User: What is the target, and where does the binder sit on it? These are the sequences.

Target: MMKKLIGVIGGRDATPELEEIAYQVGRLIAKNSYGLVCGGRGGIMEAAARGCAEQGGLTVGILLGEDTSEANPYIQVAIPTGLGIARNLLVVRAAEGLIAIDGKFGTLSEIAFALQLEKPLVGIYTWDVEPTMPTAQSAEEAMQKLLSMIA

Starting binder: SEIEEDVEFFKKNNKKLIKIIKNAFKKNKGRKKGVTEEELEKFIKFWEDEWPELLEKILKISDEIKEILQ

Predicted structure:
């Protein structure tokens, strides 16, 4: 049985408070027997990967470049693509559902893909895109909502 | 043929994707720091001009990743 993945999407410029939420999301992903998939960079992605890895979970990074040199230290399976920002769709398609935290235009494109593909998605202090997009204010609330949408 | 169907889906819906991005920027720009209209225009140009040409390659890689992870 292959491991199902939850995606964490967010930017490199998050506040310490938002990085703490991302860290707790990562822990909860592992505690719920999912692996984590992300873009493999810093900020939100690194914080979530750290939380997941420390909790013994699988971490997958789908990277911008052609080698693994830009992966944050908590990525266990690093997949270089050489696609730059075009790789953002790969993160969304690999995930059973996603949690978006803060972020800029890269994160916005991932939210838009998730909506187009009708992937389960919960936002935490991120883009206000559609009234029906679920939101949460804590890692626990986000995970509960996301898991109810996956199941 | 699944790849061809997926390519058609994303090409057909590319205007919708761009509209989502533009509307979200307008709705959020007074609140989100570090995002500018100039950055939006460069970002949108990628999705208009380059993205459609990459779809077949991206979707093949997506399927390979799913097989590896399954």
């Amino acid at each position: 049985m292959m491991k199902k993945l939850i995606g964490v999407i967010g930017g490199r410029d998050a506040t310490p408070e938002l990085e703490e939420i991302a860290y707790q999301v990562g822990r909860l992903i592992a505690k719920n027997s999912y692996g984590l998939v992300c873009g493999g960079r810093g900020g939100i992605m690194e914080a979530a990967a750290r939380g997941c890895a420390e909790q013994g979970g699988l971490t997958v990074g789908i990277l911008l470049g052609e080698d693994t040199s830009e992966a944050n230290p908590y990525i266990q399976v690093a997949i270089p693509t050489g696609l730059g920002i075009a790789r953002n769709l790969l993160v969304v398609r690999a995930a059973e559902g996603l949690i978006a935290i803060d972020g800029k235009f890269g994160t916005l494109s991932e939210i838009a893909f998730a909506l187009q593909l009708e992937k389960p998605l919960v936002g935490i202090y991120t883009w206000d895109v559609e009234p029906t997009m679920p939101t949460a204010q804590s890692a626990e609330e986000a995970m509960q909502k996301l898991l109810s949408m996956i199941a | 043929s699944e790849i061809e169907e997926d390519v058609e889906f994303f090409k057909k819906n590319n205007k919708k994707l761009i509209k989502i991005i533009k509307n979200a920027f307008k709705k959020n720009k007074g609140r989100k720091k570090g995002v500018t209209e100039e950055e939006l225009e460069k970002f949108i140009k990628f999705w208009e001009d380059e993205w459609p040409e990459l779809l077949e390659k991206i979707l093949k890689i997506s399927d390979e990743i799913k097989e590896i992870l399954q």

Model: The target is a bacterial protein of the TIGR00725 family, possibly one domain of it. The binder, a 70-residue minibinder, lays two helices across a largely hydrophobic surface that includes target I85, L89, F105 and F113, with charged R93, D102 and D128 at the edges. All structures here are modeled, so every effect on binding is a prediction rather than a measurement. Each variant is compared with the reference, the best design so far.

User: Binder A24 touches target L108, E39 touches target F105, and F43 covers target I85, F105, G106 and S109. Binder K66 sits near the like-charged target R93. A24Y+E39D+F43L+K66V: good idea or bad idea for binding?

Model: Bad idea; predicted binding drops sharply. The variant has no reliable placement on the target, so its contacts can't be read. Shrinking the well-packed F43 or crowding position 24 could be responsible, but neither is isolated.

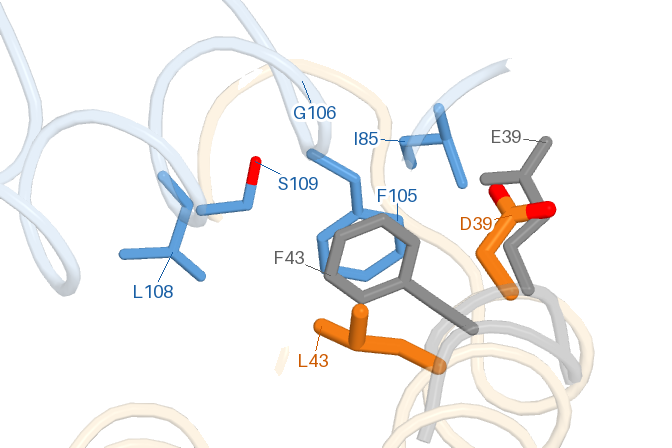
F43L and E39D near target I85, F105 and S109, with old side chains gray, new ones orange and target residues blue. The close-ups each come from a single predicted structure, whose polar contacts are dashed; the text counts only contacts that most of the models share.

User: V35, in the binder's loop, lies against target K104, F105 and W127. Tighter or looser after V35E?

Model: Neither, really, in the prediction. Glutamate keeps only the F105 contact. Binder R31 takes over from K32 in pairing with target D102 and hydrogen-bonding to the G103 backbone, which suggests the loop can adapt.

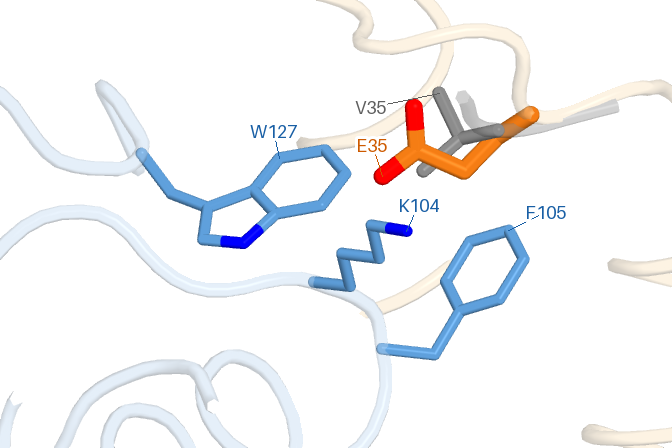
V35E beside target K104, F105 and W127.

User: T36, also in the binder's loop, only grazes target F105. Tell me if T36I compromises binding.

Model: No, predicted binding is intact. Isoleucine also just brushes F105, so its extra hydrophobic surface probably has little to cover.

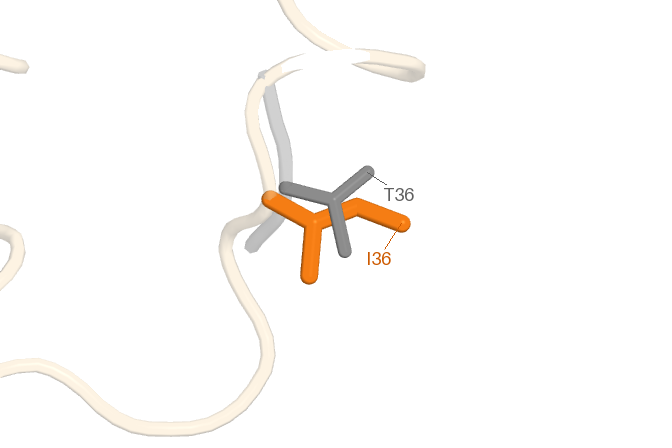
T36I, with no target residue near enough to be drawn.

User: S62, on the binder's second helix, touches and hydrogen-bonds to target R93. Would S62G be a stronger or a weaker candidate?

Model: Neither; it is predicted to be equivalent. Glycine only skims target L90, and binder D63 loses its salt bridge to R93 too. Those two polar links appear dispensable.

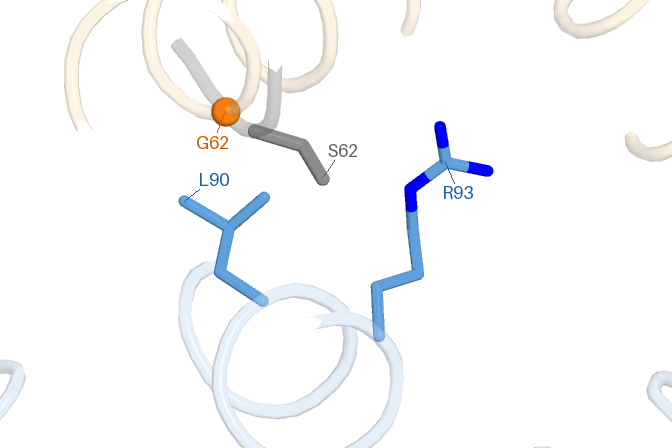
S62G beside target L90 and R93.

User: Binder I20 rests on target A112, F25 on target F105, and F46 on target I85 and A86, while S62 bonds to target R93. Is I20W+F25V+F46Q+S62E a neutral change?

Model: No, it's predicted to be detrimental. W20 reaches target L108, A112, L115 and V129, V25 touches target F105 and W127, and E62 forms a salt bridge with R93. But Q46 has no lasting target contact, and binder L17 leaves target A112 and F113. The lost packing may outweigh the gains.

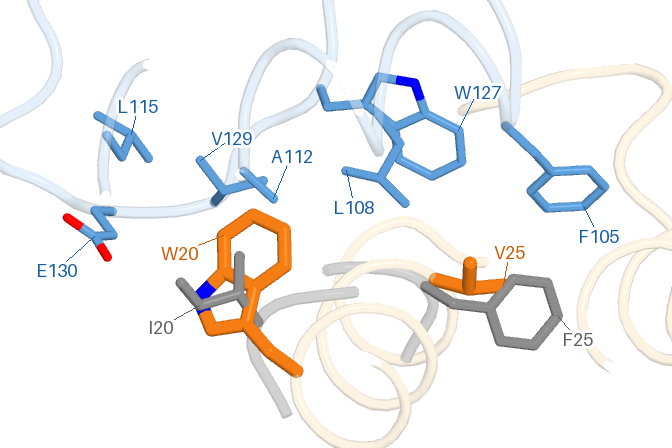
I20W and F25V among target F105, L108, A112, L115, W127 and V129.

User: Binder L40 leans on target F105. If L40F were made, would binding suffer?

Model: No, it is expected to hold steady. Phenylalanine meets the same target ring and reaches nothing new, so either hydrophobic side chain seems to serve.

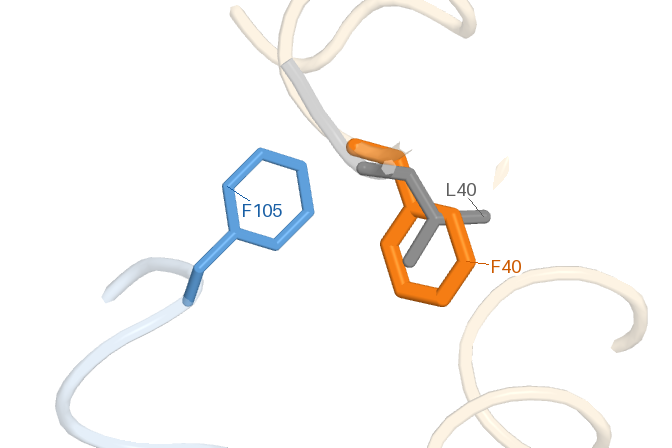
L40F against target F105.

User: Binder F46 covers target I85 and A86. F46A on its own: good idea or bad idea?

Model: Bad idea; predicted binding drops. Alanine makes no stable target contact, and binder F43 slips off target G106 and S109. The ring probably both buries this patch and steadies its neighbor, which fits the earlier loss in the variant containing F46Q.

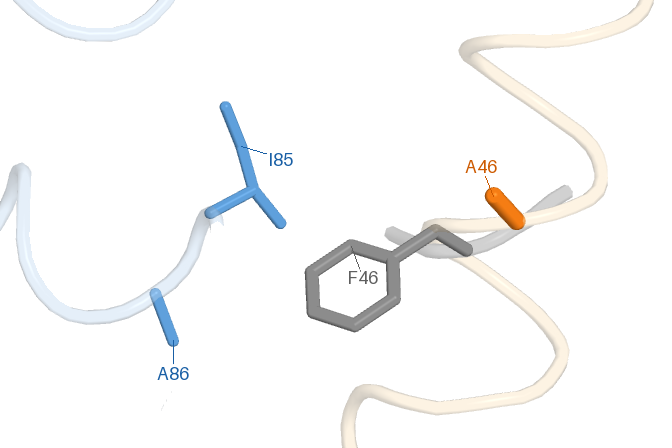
F46A near target I85 and A86.

User: L17, on the binder's first helix, contacts target A112, F113 and Q116. Tighter or looser after L17F?

Model: Tighter, by prediction, and this variant becomes the reference. F17 keeps A112 and F113 and trades Q116 for target S109. Binder F9 now meets Q116, and binder W47 reaches target I85. A broad ring likely fills the space beside the small S109 and A112 better than leucine does.

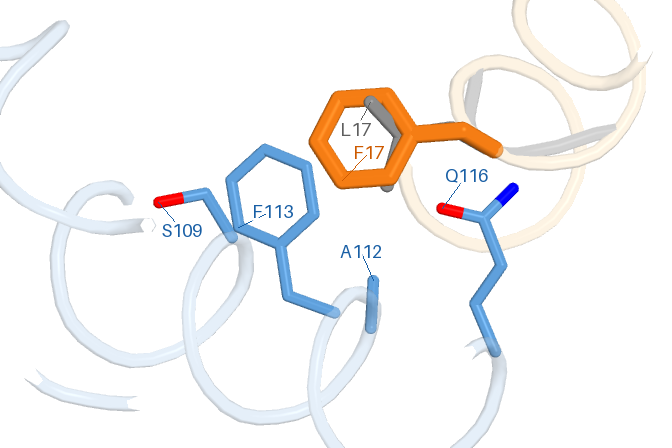
L17F among target S109, A112, F113 and Q116.

User: Binder F17 now covers target S109, A112 and F113. Binder A24 touches target L108, K57 touches target L83, and D63 pairs with target R93. Tell me if F17V+A24L+K57L+D63P compromises binding.

Model: Yes, predicted binding is badly compromised. L24 adds target V129, but V17 scarcely reaches A112, L57 only grazes L83, and P63 has no lasting contact. Valine likely leaves a gap at 17, and proline may distort the second helix; their shares can't be separated.

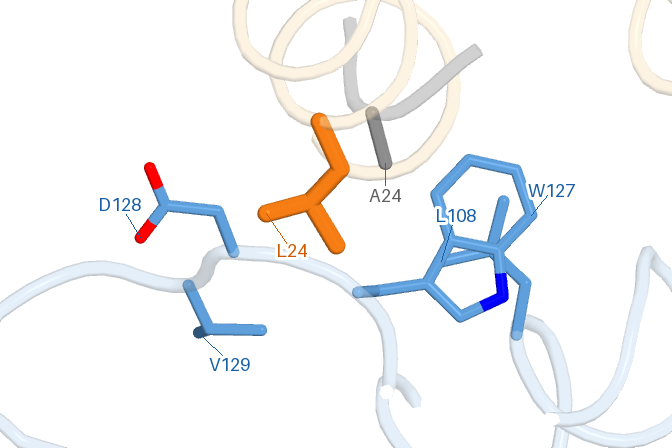
A24L near target L108, W127, D128 and V129.

User: Binder I21 sits against target L108 and S109. Would I21L be a stronger or a weaker candidate?

Model: Neither; the two are predicted to be equivalent. Leucine touches the same pair, so the branching of the side chain seems unimportant here.

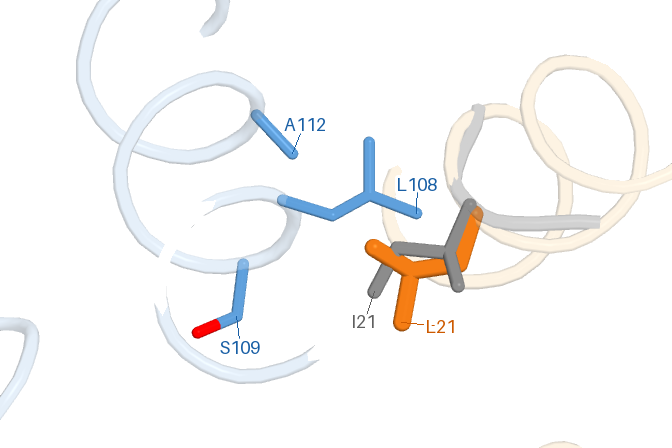
I21L beside target L108, S109 and A112.

User: Binder D6 pairs with target R93, and F25 and L40 flank target F105. Binder N28 lies against target W127 and D128, hydrogen-bonding to the D128 backbone. Is D6E+F25Y+N28G+L40R neutral?

Model: No, it's predicted to be highly detrimental. E6 keeps the salt bridge, and Y25 and R40 still meet F105. However, G28 only brushes W127, and binder K32 loses target D102, G103 and W127. Glycine may loosen the end of the first helix, though putting a charge beside F105 could also cost.

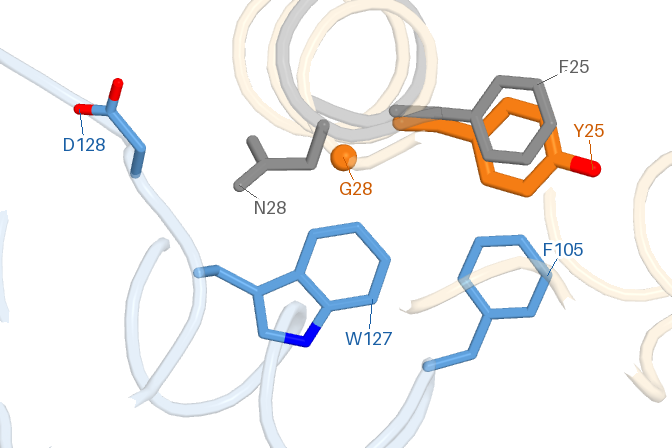
F25Y and N28G near target F105, W127 and D128.

User: W51, on the binder's second helix, spans target A86, L89 and F113. If W51I were made, would binding suffer?

Model: Yes, predicted binding would suffer greatly. Isoleucine retains only A86, and on the first helix, binder I20 leaves target A112 and I21 leaves target S109. It is probably too short to reach L89 and F113, leaving a hollow in the middle of the interface.

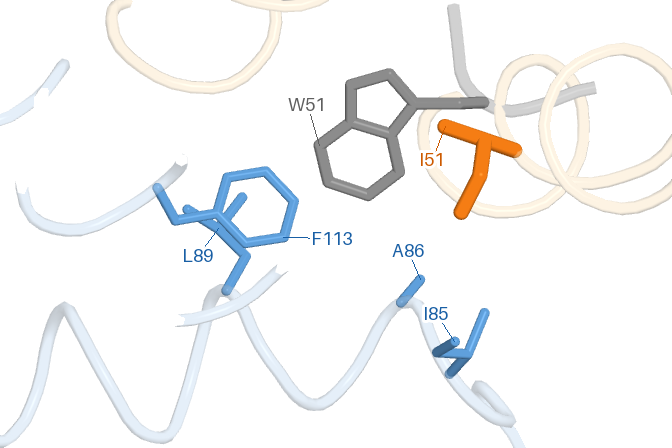
W51I among target I85, A86, L89 and F113.

User: Binder F17 covers target S109, A112 and F113, I21 meets target L108 and S109, A24 meets L108, and F25 meets target F105. F17Y+I21L+A24I+F25Y: good idea or bad idea?

Model: Bad idea; predicted binding falls. Y17 hydrogen-bonds to the S109 backbone, L21 trades S109 for A112, and I24 and Y25 both reach target W127, but binder F10 loses F113. Since I21L alone is neutral, the added hydroxyls or the bulk at 24 are likelier causes. More contacts need not mean a better fit.

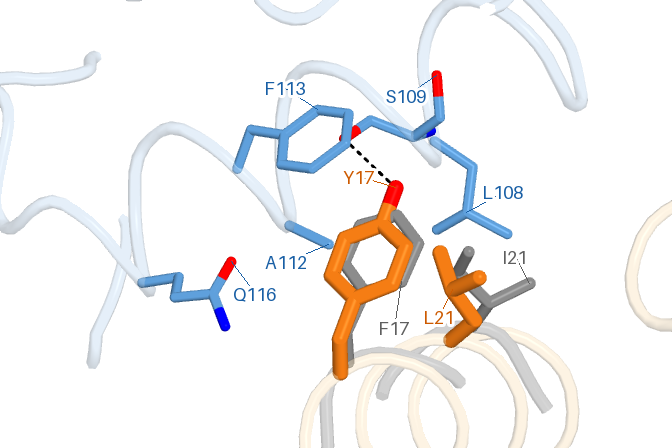
F17Y and I21L among target L108, S109, A112, F113 and Q116.

User: Binder K32 engages target D102, G103 and W127, E39 and L40 touch target F105, and W51 spans target A86, L89 and F113. Tighter or looser after K32A+E39D+L40F+W51F?

Model: Neither, really; predicted binding holds, and the reference remains the L17F design. A32 and D39 contribute little contact, but binder R31 picks up the D102 salt bridge and F40 stays on F105. Unlike isoleucine, F51 still reaches L89 and F113, which suggests that an aromatic ring suits this position.

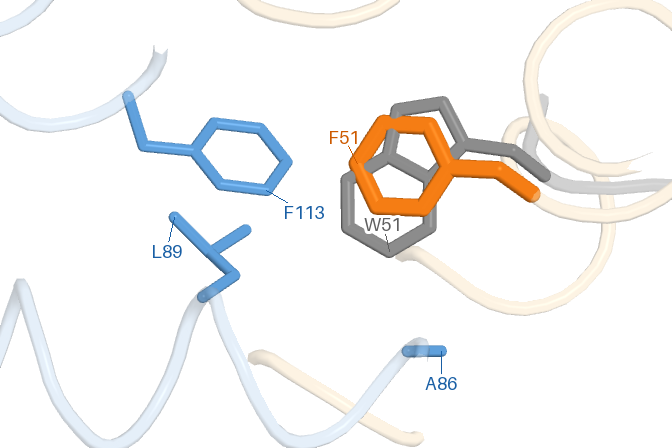
W51F beside target A86, L89 and F113.

User: Binder R31 grazes target D128, and L54 grazes target A86. Binder D63 pairs with target R93, and L69 rests on target L5 and V60. Tell me if R31Y+L54M+D63A+L69V compromises binding.

Model: Yes, by prediction it does. Y31 remains marginal and M54 settles on A86, but neither A63 nor V69 holds a target contact. The D63 salt bridge disappears without penalty in S62G, so shortening L69, which reaches the target's strands, is a plausible but unproven cause.

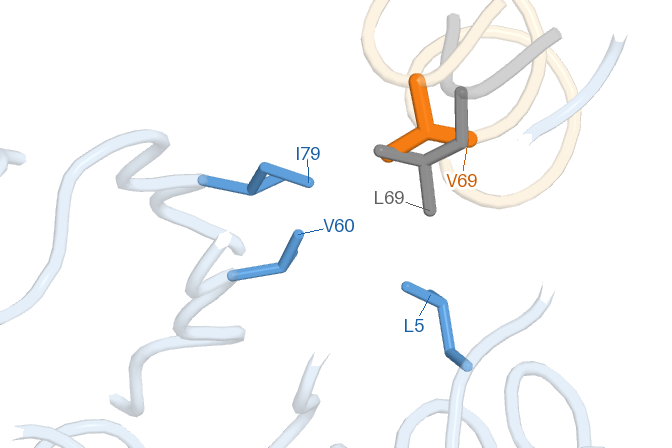
L69V near target L5, V60 and I79.

User: Binder D6 forms a salt bridge with target R93, L59 leans on that arginine, and S62 hydrogen-bonds to it. Binder W51 spans target A86, L89 and F113. Would D6N+W51F+L59F+S62D be a stronger or a weaker candidate?

Model: Stronger, the prediction says, and it becomes the reference, keeping L17F. F51 holds L89 and F113, and F59 touches L89 as well as R93. D62 lies against target L90 and forms a salt bridge with R93, while N6 and binder D63 give theirs up. Better packing around L89 and a well-placed acid may explain the gain, but no single substitution can be credited.

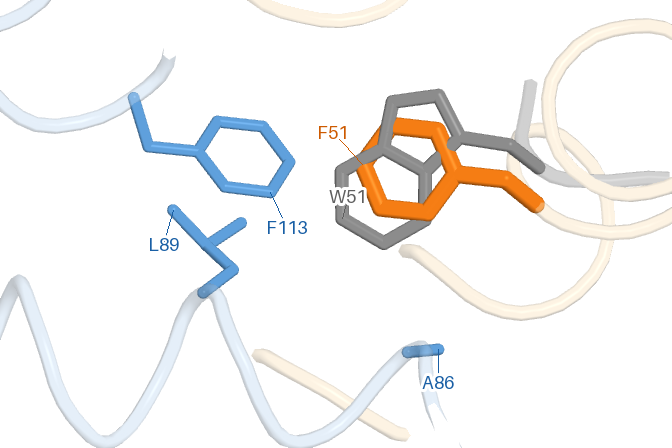
W51F near target A86, L89 and F113.

User: Binder N28 touches target W127 and D128 and bonds to the D128 backbone. Binder G34 grazes target K104, E39 touches target F105, and K57 touches target L83. Is N28Q+G34W+E39F+K57Y neutral?

Model: No, it's predicted to be detrimental. The new rings at 34, 39 and 57 meet K104, F105 and L83 respectively. Q28 keeps W127 but loses the hydrogen bond, and binder K32 lets go of target D102 and G103. This echoes the variant containing N28G, hinting that asparagine's length matters, although replacing the loop glycine could also hurt.

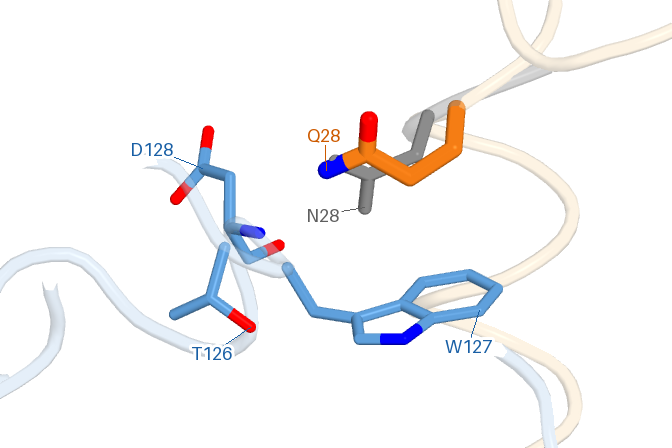
N28Q beside target T126, W127 and D128.

User: Binder E39 lies against target F105. If E39Y alone were made, would binding suffer?

Model: No, it is expected to hold steady. Tyrosine also touches just F105. Other binder residues already surround that ring, so another aromatic probably adds little.

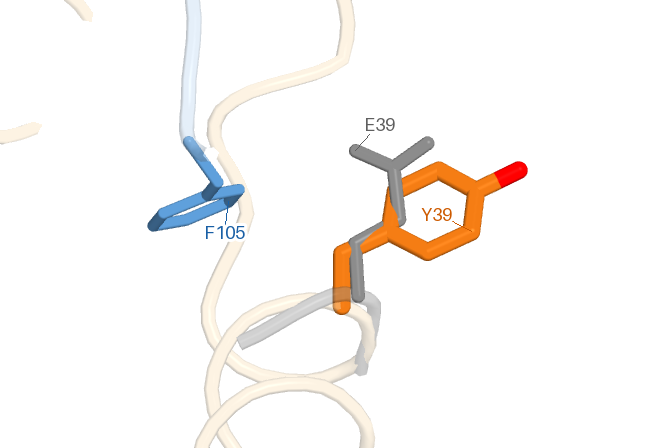
E39Y against target F105.

User: Binder F9 rests on target Q116. F9Y: good idea or bad idea?

Model: Neither, really. Predicted binding is unchanged. Tyrosine keeps the Q116 contact, and its hydroxyl apparently finds no target partner.

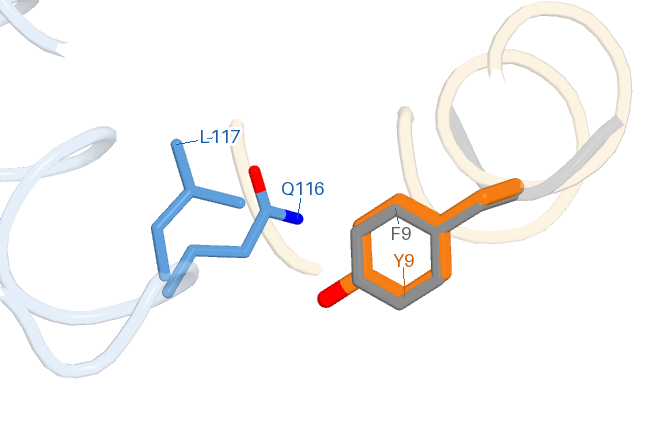
F9Y near target Q116 and L117.

User: Which design is best overall?

Model: The one carrying D6N+L17F+W51F+L59F+S62D. It is predicted to bind far better than the starting design, and its modeled interface is a confident one.

Final binder: SEIEENVEFFKKNNKKFIKIIKNAFKKNKGRKKGVTEEELEKFIKFWEDEFPELLEKIFKIDDEIKEILQ

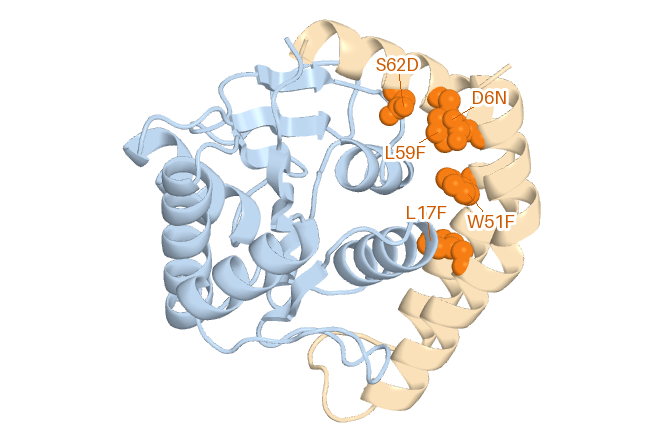
The final complex, with the target pale blue, the binder pale orange and side chains that differ from the start as orange spheres.

User: So what does this target want from a binder?

Model: The predictions favor an aromatic core against target I85, A86, L89, S109, A112 and F113. The clearest evidence is for phenylalanine at binder 17 and 46, and phenylalanine or tryptophan at 51. Binder F10, F43 and W47 complete that core, though none is tested alone.

Around it, they favor isoleucine or leucine at binder 21 and leucine or phenylalanine at 40. More tentatively, since the evidence comes from combined substitutions, they favor a small residue at binder 24, asparagine at 28 for the target D128 backbone, and leucine at 69 for the target's strands. The same caution applies to binder F59 with D62 beside target R93. Binder positions 9, 35, 36 and 39 tolerate the single substitutions tried.

The predictions argue against shrinking the core rings to small or branched side chains, and probably against proline or glycine where it would unsettle a helix. Individual salt bridges at the edge look replaceable, and extra bulk there brings no evident predicted gain.